# Mutating a minibinder against a STAS domain-containing protein

The target was a STAS domain-containing protein from Sphingomonadales.

Target sequence: MFYRPIPQTQLLTKRIVVIATLDVPASYQVGSLMRQCATVMRNQCREANLQVTEVDMKMDLTGTLAVGSLLTKNRRRIGMAVTVRVPTMAIALEVRDRCEARVKRAIATAGITGMAAPYIADGDNGMPALPTFKS

Its binding site combined a face of strands with neighbouring loops and short helical stretches. The binder was an 81-residue, three-helix miniprotein.

Starting design: SLEDFRFDEEEEEVAEALLDALLVIQFSSGSILRLVKRYVRQVAEADPKVAEIFVEVVVRQYPEYEDELRELLRELKRRRR

Predicted starting complex, target first:
Amino acid sequence: MFYRPIPQTQLLTKRIVVIATLDVPASYQVGSLMRQCATVMRNQCREANLQVTEVDMKMDLTGTLAVGSLLTKNRRRIGMAVTVRVPTMAIALEVRDRCEARVKRAIATAGITGMAAPYIADGDNGMPALPTFKS
Amino acid sequence: SLEDFRFDEEEEEVAEALLDALLVIQFSSGSILRLVKRYVRQVAEADPKVAEIFVEVVVRQYPEYEDELRELLRELKRRRR
């Protein structure tokens, strides 16, 4: 006895995002690394048997403007997004976390010090945790 | 304005996390301004100073939103009194 196949219209569309902050000068050309990170994320999604419908990449939005000089000094921020059709939010979150791990590995393999953080870009959901001041 | 801020190490960490939030908003479906305003309201509930920092970050990227976002901050301040 087998479950019926789930119709395509019952799949969720989710955008998996990984944002990396790279300890590199503002003049550093991030394009090759950004493409490599997007590629490993897409491959991770495909290894999880998810249909990939879009791959997108963005870098720090002004390139020249940020909050204070300390925030832009020797740092570049890049974002990679892979849009997938997925059965559940739980699977999307699991694959997202695996994408983060692959991105961290790609950054390290490139010899770059940096951090990465995973998100789901879902309009009203998937926002980063609220940062807090410590008094 | 942001020139009036003196970032200490903790404030810098907050501002850096807020840059991530802005990027996530930009990957999201929907109006950037609407999502920014919703996030400002959520942040102000937890810590009004973090909301002020976020508005400064957003306004540097989107100067066209300045009046509406600063009015939102004033509205939120009035409600807390």

All structures and outcomes here were predicted by computation, and none was measured in an assay. Each trial mutated the binder, starting from the running best.

## Trial 1: I53→F

This mutation in helix 3 outperformed the starting design in silico. Isoleucine had touched target F133, whereas phenylalanine lay against target L71, probably a good hydrophobic partner for the larger ring. F53 was carried forward.

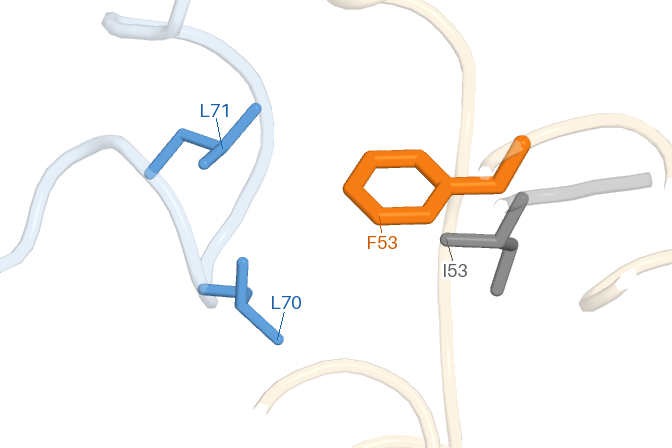
I53→F near target L70 and L71, with the old binder overlaid on the new pose, the old side chain gray, the new one orange and target residues blue. The close-ups each come from a single predicted structure, whose polar contacts are dashed; the text goes by what most predictions agree on, which may be fewer bonds.

## Trial 2: L23→R, L35→M and R60→L

The variant ranked lower than the running best. In helix 1, L23 had nestled against target I19, K58, M59, R77 and I78. Arginine brought a positive charge close to R77, a plausible source of repulsion. M35 lost leucine's contacts with target D124 and M127, position 60 remained peripheral, and the binder shifted.

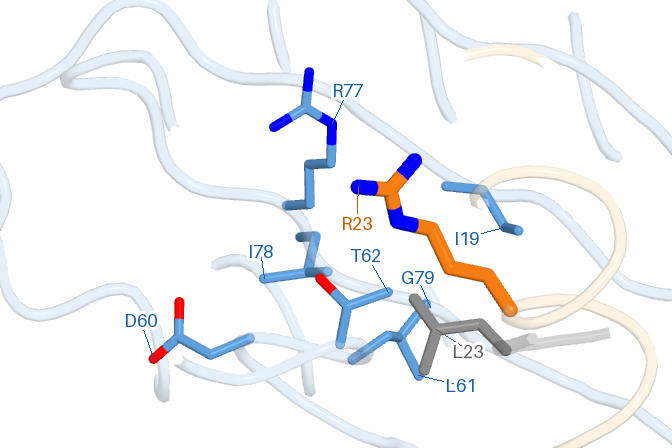
L23→R among target I19, L61, R77 and I78.

## Trial 3: V57→F and R60→K

These helix 3 mutations scored below the running best. F57 reached target V67, where valine had lacked a steady partner, and K60 met target L65, where arginine had only grazed the surface. These added contacts did not explain the decline.

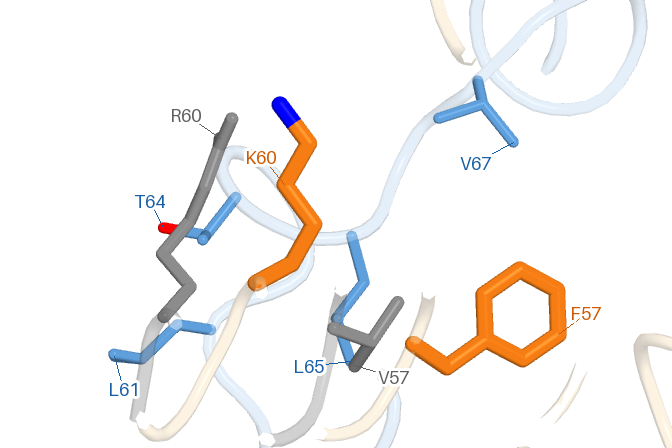
V57→F and R60→K near target L61, T64, L65 and V67.

## Trial 4: V14→M, F27→A and Y39→F

This combination underperformed badly in silico, and no reliable complex was predicted. F27, at the end of helix 1, had covered target strand residues including V17, K58 and A81, so removing its ring was a likely cause. However, F39 also lacked tyrosine's hydroxyl for bonding to the target P128 backbone, and M14 altered a position facing target P131 and F133.

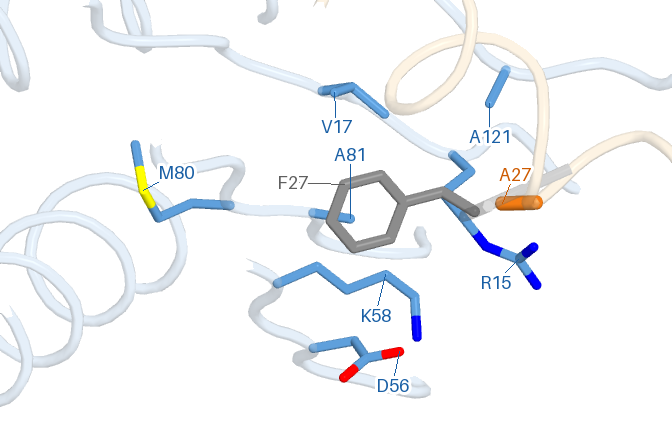
F27→A overlaid on the earlier design's pose, near target V17, D56, K58 and A81.

## Trial 5: V14→I and L35→R

The pair scored above the running best. I14 kept valine's contacts with target P131 and F133. In helix 2, R35 formed a salt bridge with target D124, which leucine could only touch, and stayed against M127. Charge pairing may have helped, although neither mutation was tested alone. Both were kept.

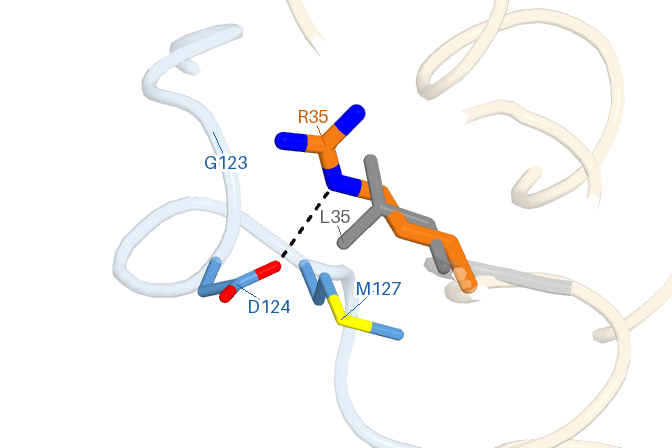
L35→R beside target G123, D124 and M127.

## Trial 6: R6→D, F27→Y and F53→V

Together these ranked far lower than the running best. D6 lost arginine's contact with target S69, and V53 gave up target L71. Y27 stayed in phenylalanine's site and added hydrogen bonds to the backbone of target K58 and G79. Any benefit from those bonds was apparently outweighed.

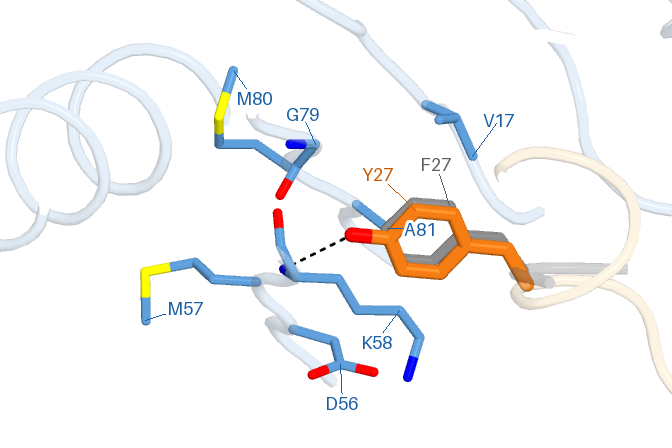
F27→Y among target V17, K58, G79 and A81.

## Trial 7: Y39→W, Q42→W and V43→Y

Scores fell far below the running best with these helix 2 mutations. Y39 had contacted target M127, P128 and L130 and bonded to the P128 backbone, but tryptophan retained only M127. W42 slipped from target L130, Y43 exchanged F133 for L130, and binder R35 lost its salt bridge. The added bulk may have crowded this loop.

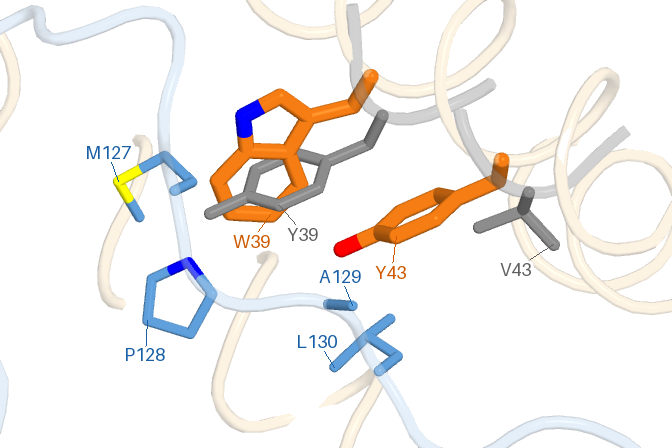
Y39→W and V43→Y near target M127, P128 and L130, with the old binder overlaid on the new pose.

## Trial 8: E12→M, D20→T and Y39→V

This variant underperformed the running best in silico. M12 lost glutamate's hydrogen bond to target S69. T20 still touched target I19 and Y119, but lacked aspartate's salt bridge to R77 and hydrogen bond to Y119. The shorter V39 reached only target M127. With polar bonds lost at every mutated position, the cause remained uncertain.

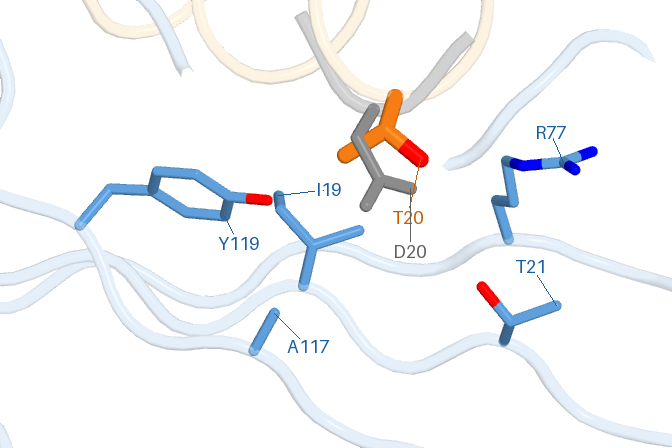
D20→T near target I19, R77 and Y119.

## Trial 9: E16→V, L23→F and S28→T

The design ranked much lower than the running best. Uncharged valine could not replace E16's salt bridges to target R75 and R77. F23 touched more of the target than leucine had, but neighbouring binder residues L19 and D20 lost contacts, suggesting a poorer fit. Position 28 remained marginal.

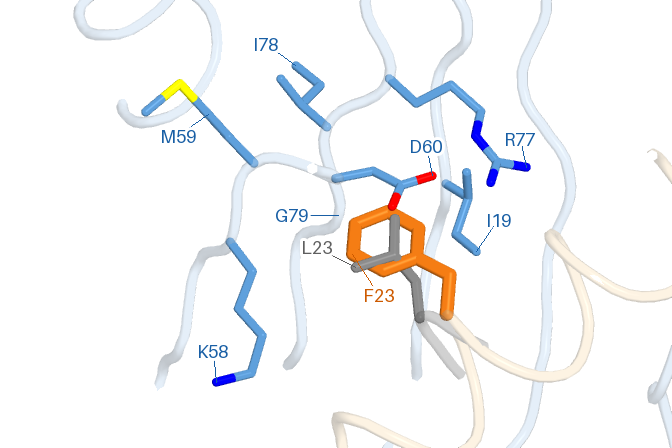
L23→F among target I19, K58, M59, R77 and I78.

## Trial 10: L23→N

On its own, this mutation scored far below the running best. Asparagine left leucine's site around target I19, M59 and I78, instead touching L61 and bonding to the T62 backbone. The new bond was evidently a poor exchange for hydrophobic packing against the strands.

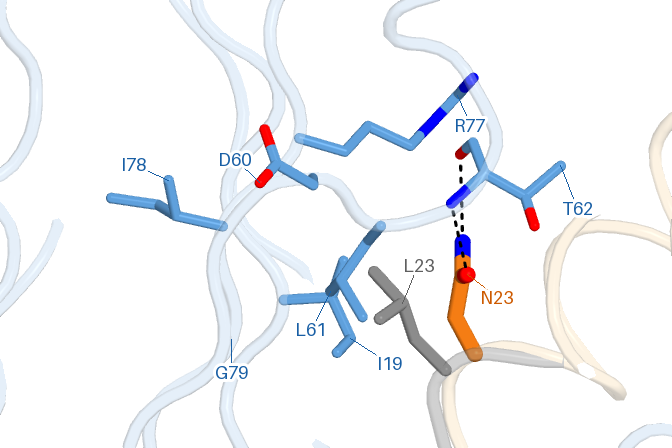
L23→N near target I19, L61, T62 and I78.

## Trial 11: S28→R and S29→E

These loop mutations underperformed by a wide margin in silico. Both serines had only skimmed the target. R28 reached target A121 and M127 and bonded to the G123 backbone, while E29 stayed peripheral. Binder R38 and Y39 lost contacts with the same target stretch, so arginine may have displaced them.

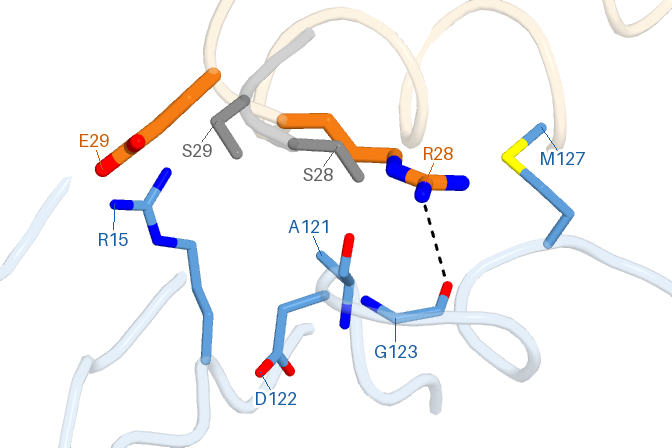
S28→R and S29→E near target R15, A121, G123 and M127.

## Trial 12: D20→T, R35→H and R38→N

The running best was far ahead of this lower-ranking variant. T20 again lacked aspartate's polar bonds. Both arginines had paired with target D124 and leaned on M127, and their shorter, largely neutral replacements did neither. Losing that charge pairing plausibly contributed.

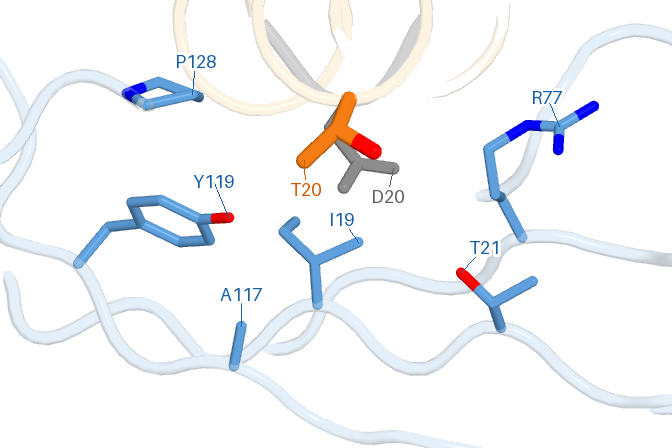
D20→T beside target I19, R77, Y119 and P128.

## Trial 13: E13→A and E16→Y

This helix 1 pair scored well below the running best. A13 all but lost glutamate's contact with target P131. Y16 touched target L71 and hydrogen-bonded to R75, but the salt bridges to R75 and R77 were gone. As in trial 9, the result suggested that these arginines favored an acidic partner.

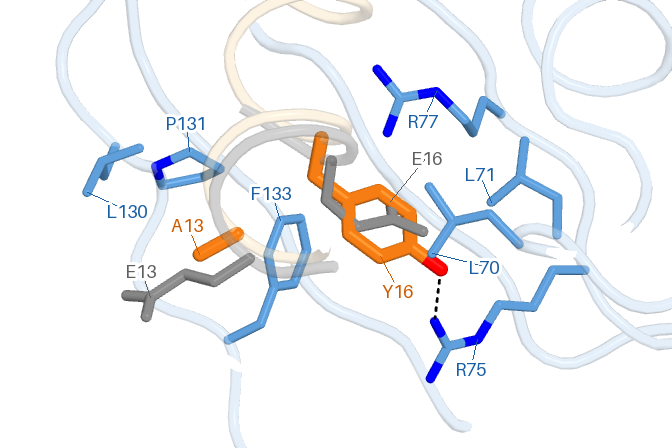
E13→A and E16→Y near target L71, R75, R77 and P131.

## Trial 14: E13→R, D20→T and S29→E

In silico, the combination outperformed the running best. R13 loosened contact with target P131, T20 kept aspartate's packing without its polar bonds, and E29, like serine, only grazed target G123. The mutated residues offered no clear explanation, although binder F7, E12 and A15 newly met target L71.

All three mutations were carried forward. T20 and E29 had both appeared in lower-ranking variants, showing why a group's outcome cannot be assigned to each member.

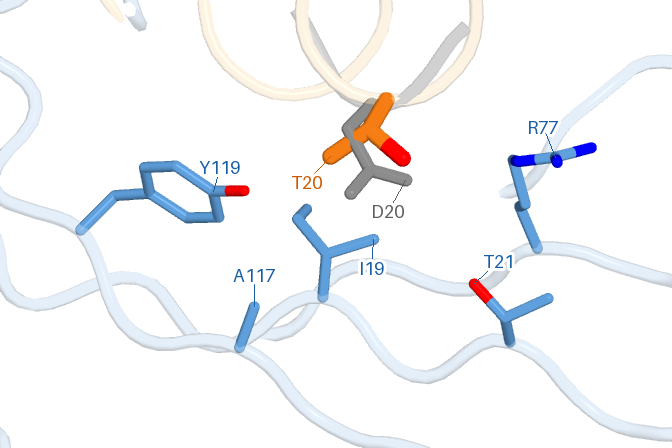
D20→T with target I19, R77 and Y119.

## Trial 15: V57→L

This single mutation in helix 3 ranked far lower than the running best. Valine by now rested on target L65, whereas leucine found no steady partner. Binder E12, L18 and V24 also lost contacts, suggesting that the larger side chain disturbed how the helices sat.

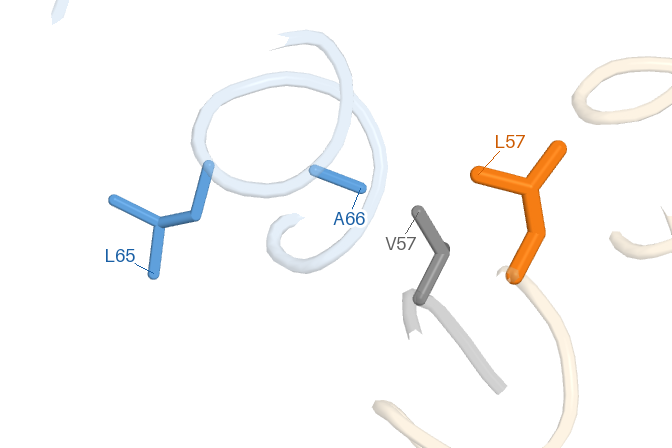
V57→L near target L65 and A66.

## Trial 16: A21→I

The mutant scored below the running best. Isoleucine kept alanine's contact with target P128 and added L130, but binder S28 and R35 lost their hold on target G123. Extra bulk on helix 1 may have nudged this part of the target away.

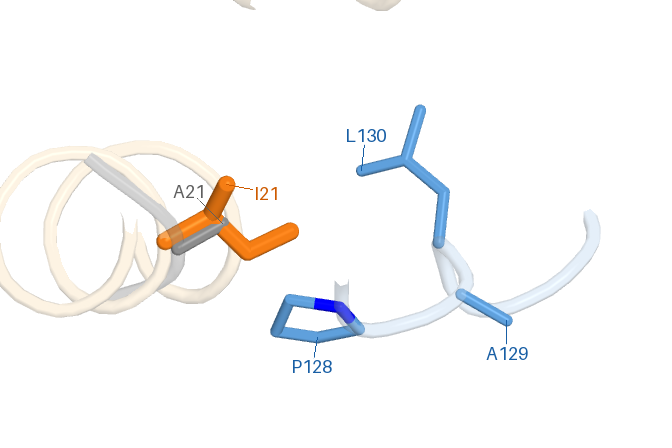
A21→I beside target P128, A129 and L130.

## Trial 17: F7→V and V57→I

The pair underperformed heavily in silico. V7 lost the ring's contact with target L71, and I57 left target L65, only brushing L70. The binder shifted, and its A15 and E16 also separated from L71. Either mutation could have loosened this hydrophobic patch.

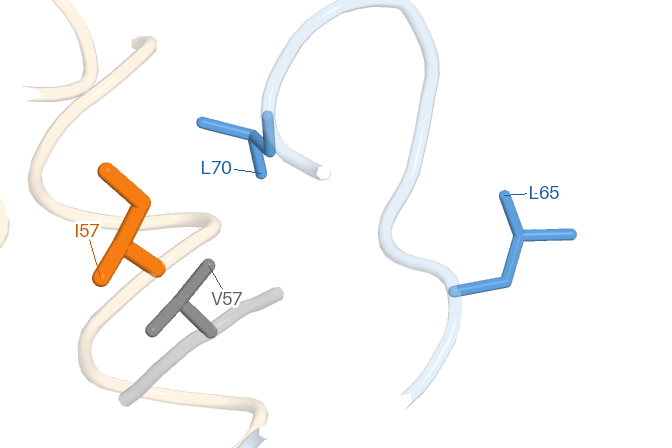
V57→I near target L65 and L70.

## Trial 18: F27→Q

Glutamine ranked far lower than the running best, and the complex could not be modelled with confidence. Phenylalanine had covered target V17, D56, M57, K58, G79 and A81. This isolated mutation suggested that a flexible polar side chain could not replace a flat ring there.

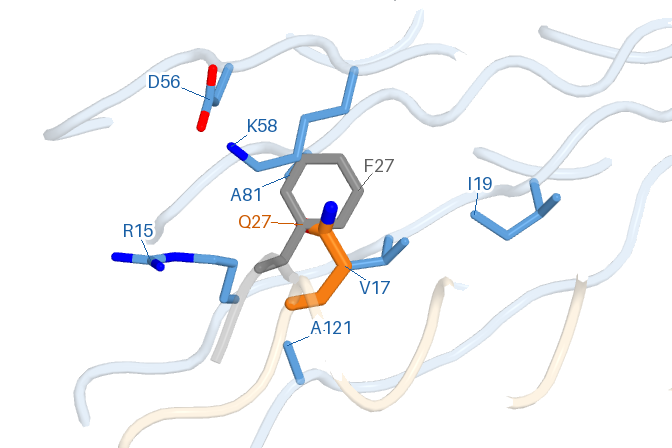
F27→Q overlaid on the earlier design's pose, near target R15, V17, K58 and A81.

## The final design

The overall best came from trial 14 and carried E13→R, V14→I, D20→T, S29→E, L35→R and I53→F. It ranked far higher than the starting design, with a confidently predicted interface.

Final design: SLEDFRFDEEEERIAEALLTALLVIQFSEGSILRRVKRYVRQVAEADPKVAEFFVEVVVRQYPEYEDELRELLRELKRRRR

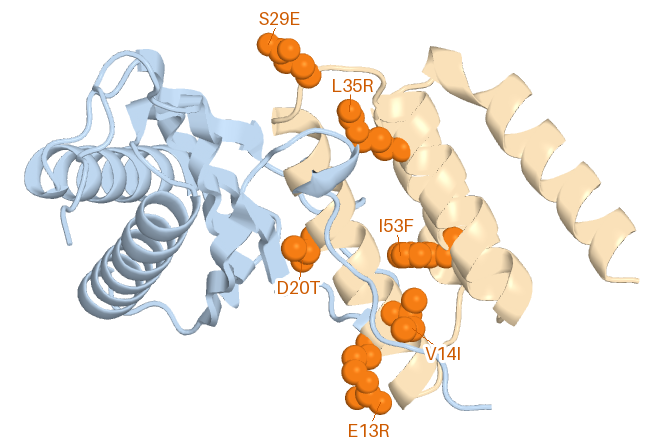
The whole final complex, with the target pale blue, the binder pale orange and side chains that differ from the start as orange spheres.

## What this target wants from a binder

The predictions favored hydrophobic anchors on the target's strands: binder L23 against I19, M59 and I78, and binder F27 over V17 and A81. Around the edges, they favored phenylalanine at binder position 53 against target L71, valine at 57 near target L65, and a small alanine at 21 beside target P128.

Evidence from grouped mutations was less direct. It supported an acidic residue at binder position 16 for target R75 and R77, arginines at 35 and 38 for target D124, and tyrosine at 39 for the target P128 backbone. The best design also placed binder F7 on target L71 and binder I14 on target P131 and F133, and did not need a salt bridge from position 20.

The predictions argued against polar replacements at binder positions 23 and 27, larger side chains at 21 and 57, and, more tentatively, added bulk at 28 or along the target-facing side of helix 2. New contacts often accompanied a lower rank, so each should be weighed against those lost elsewhere.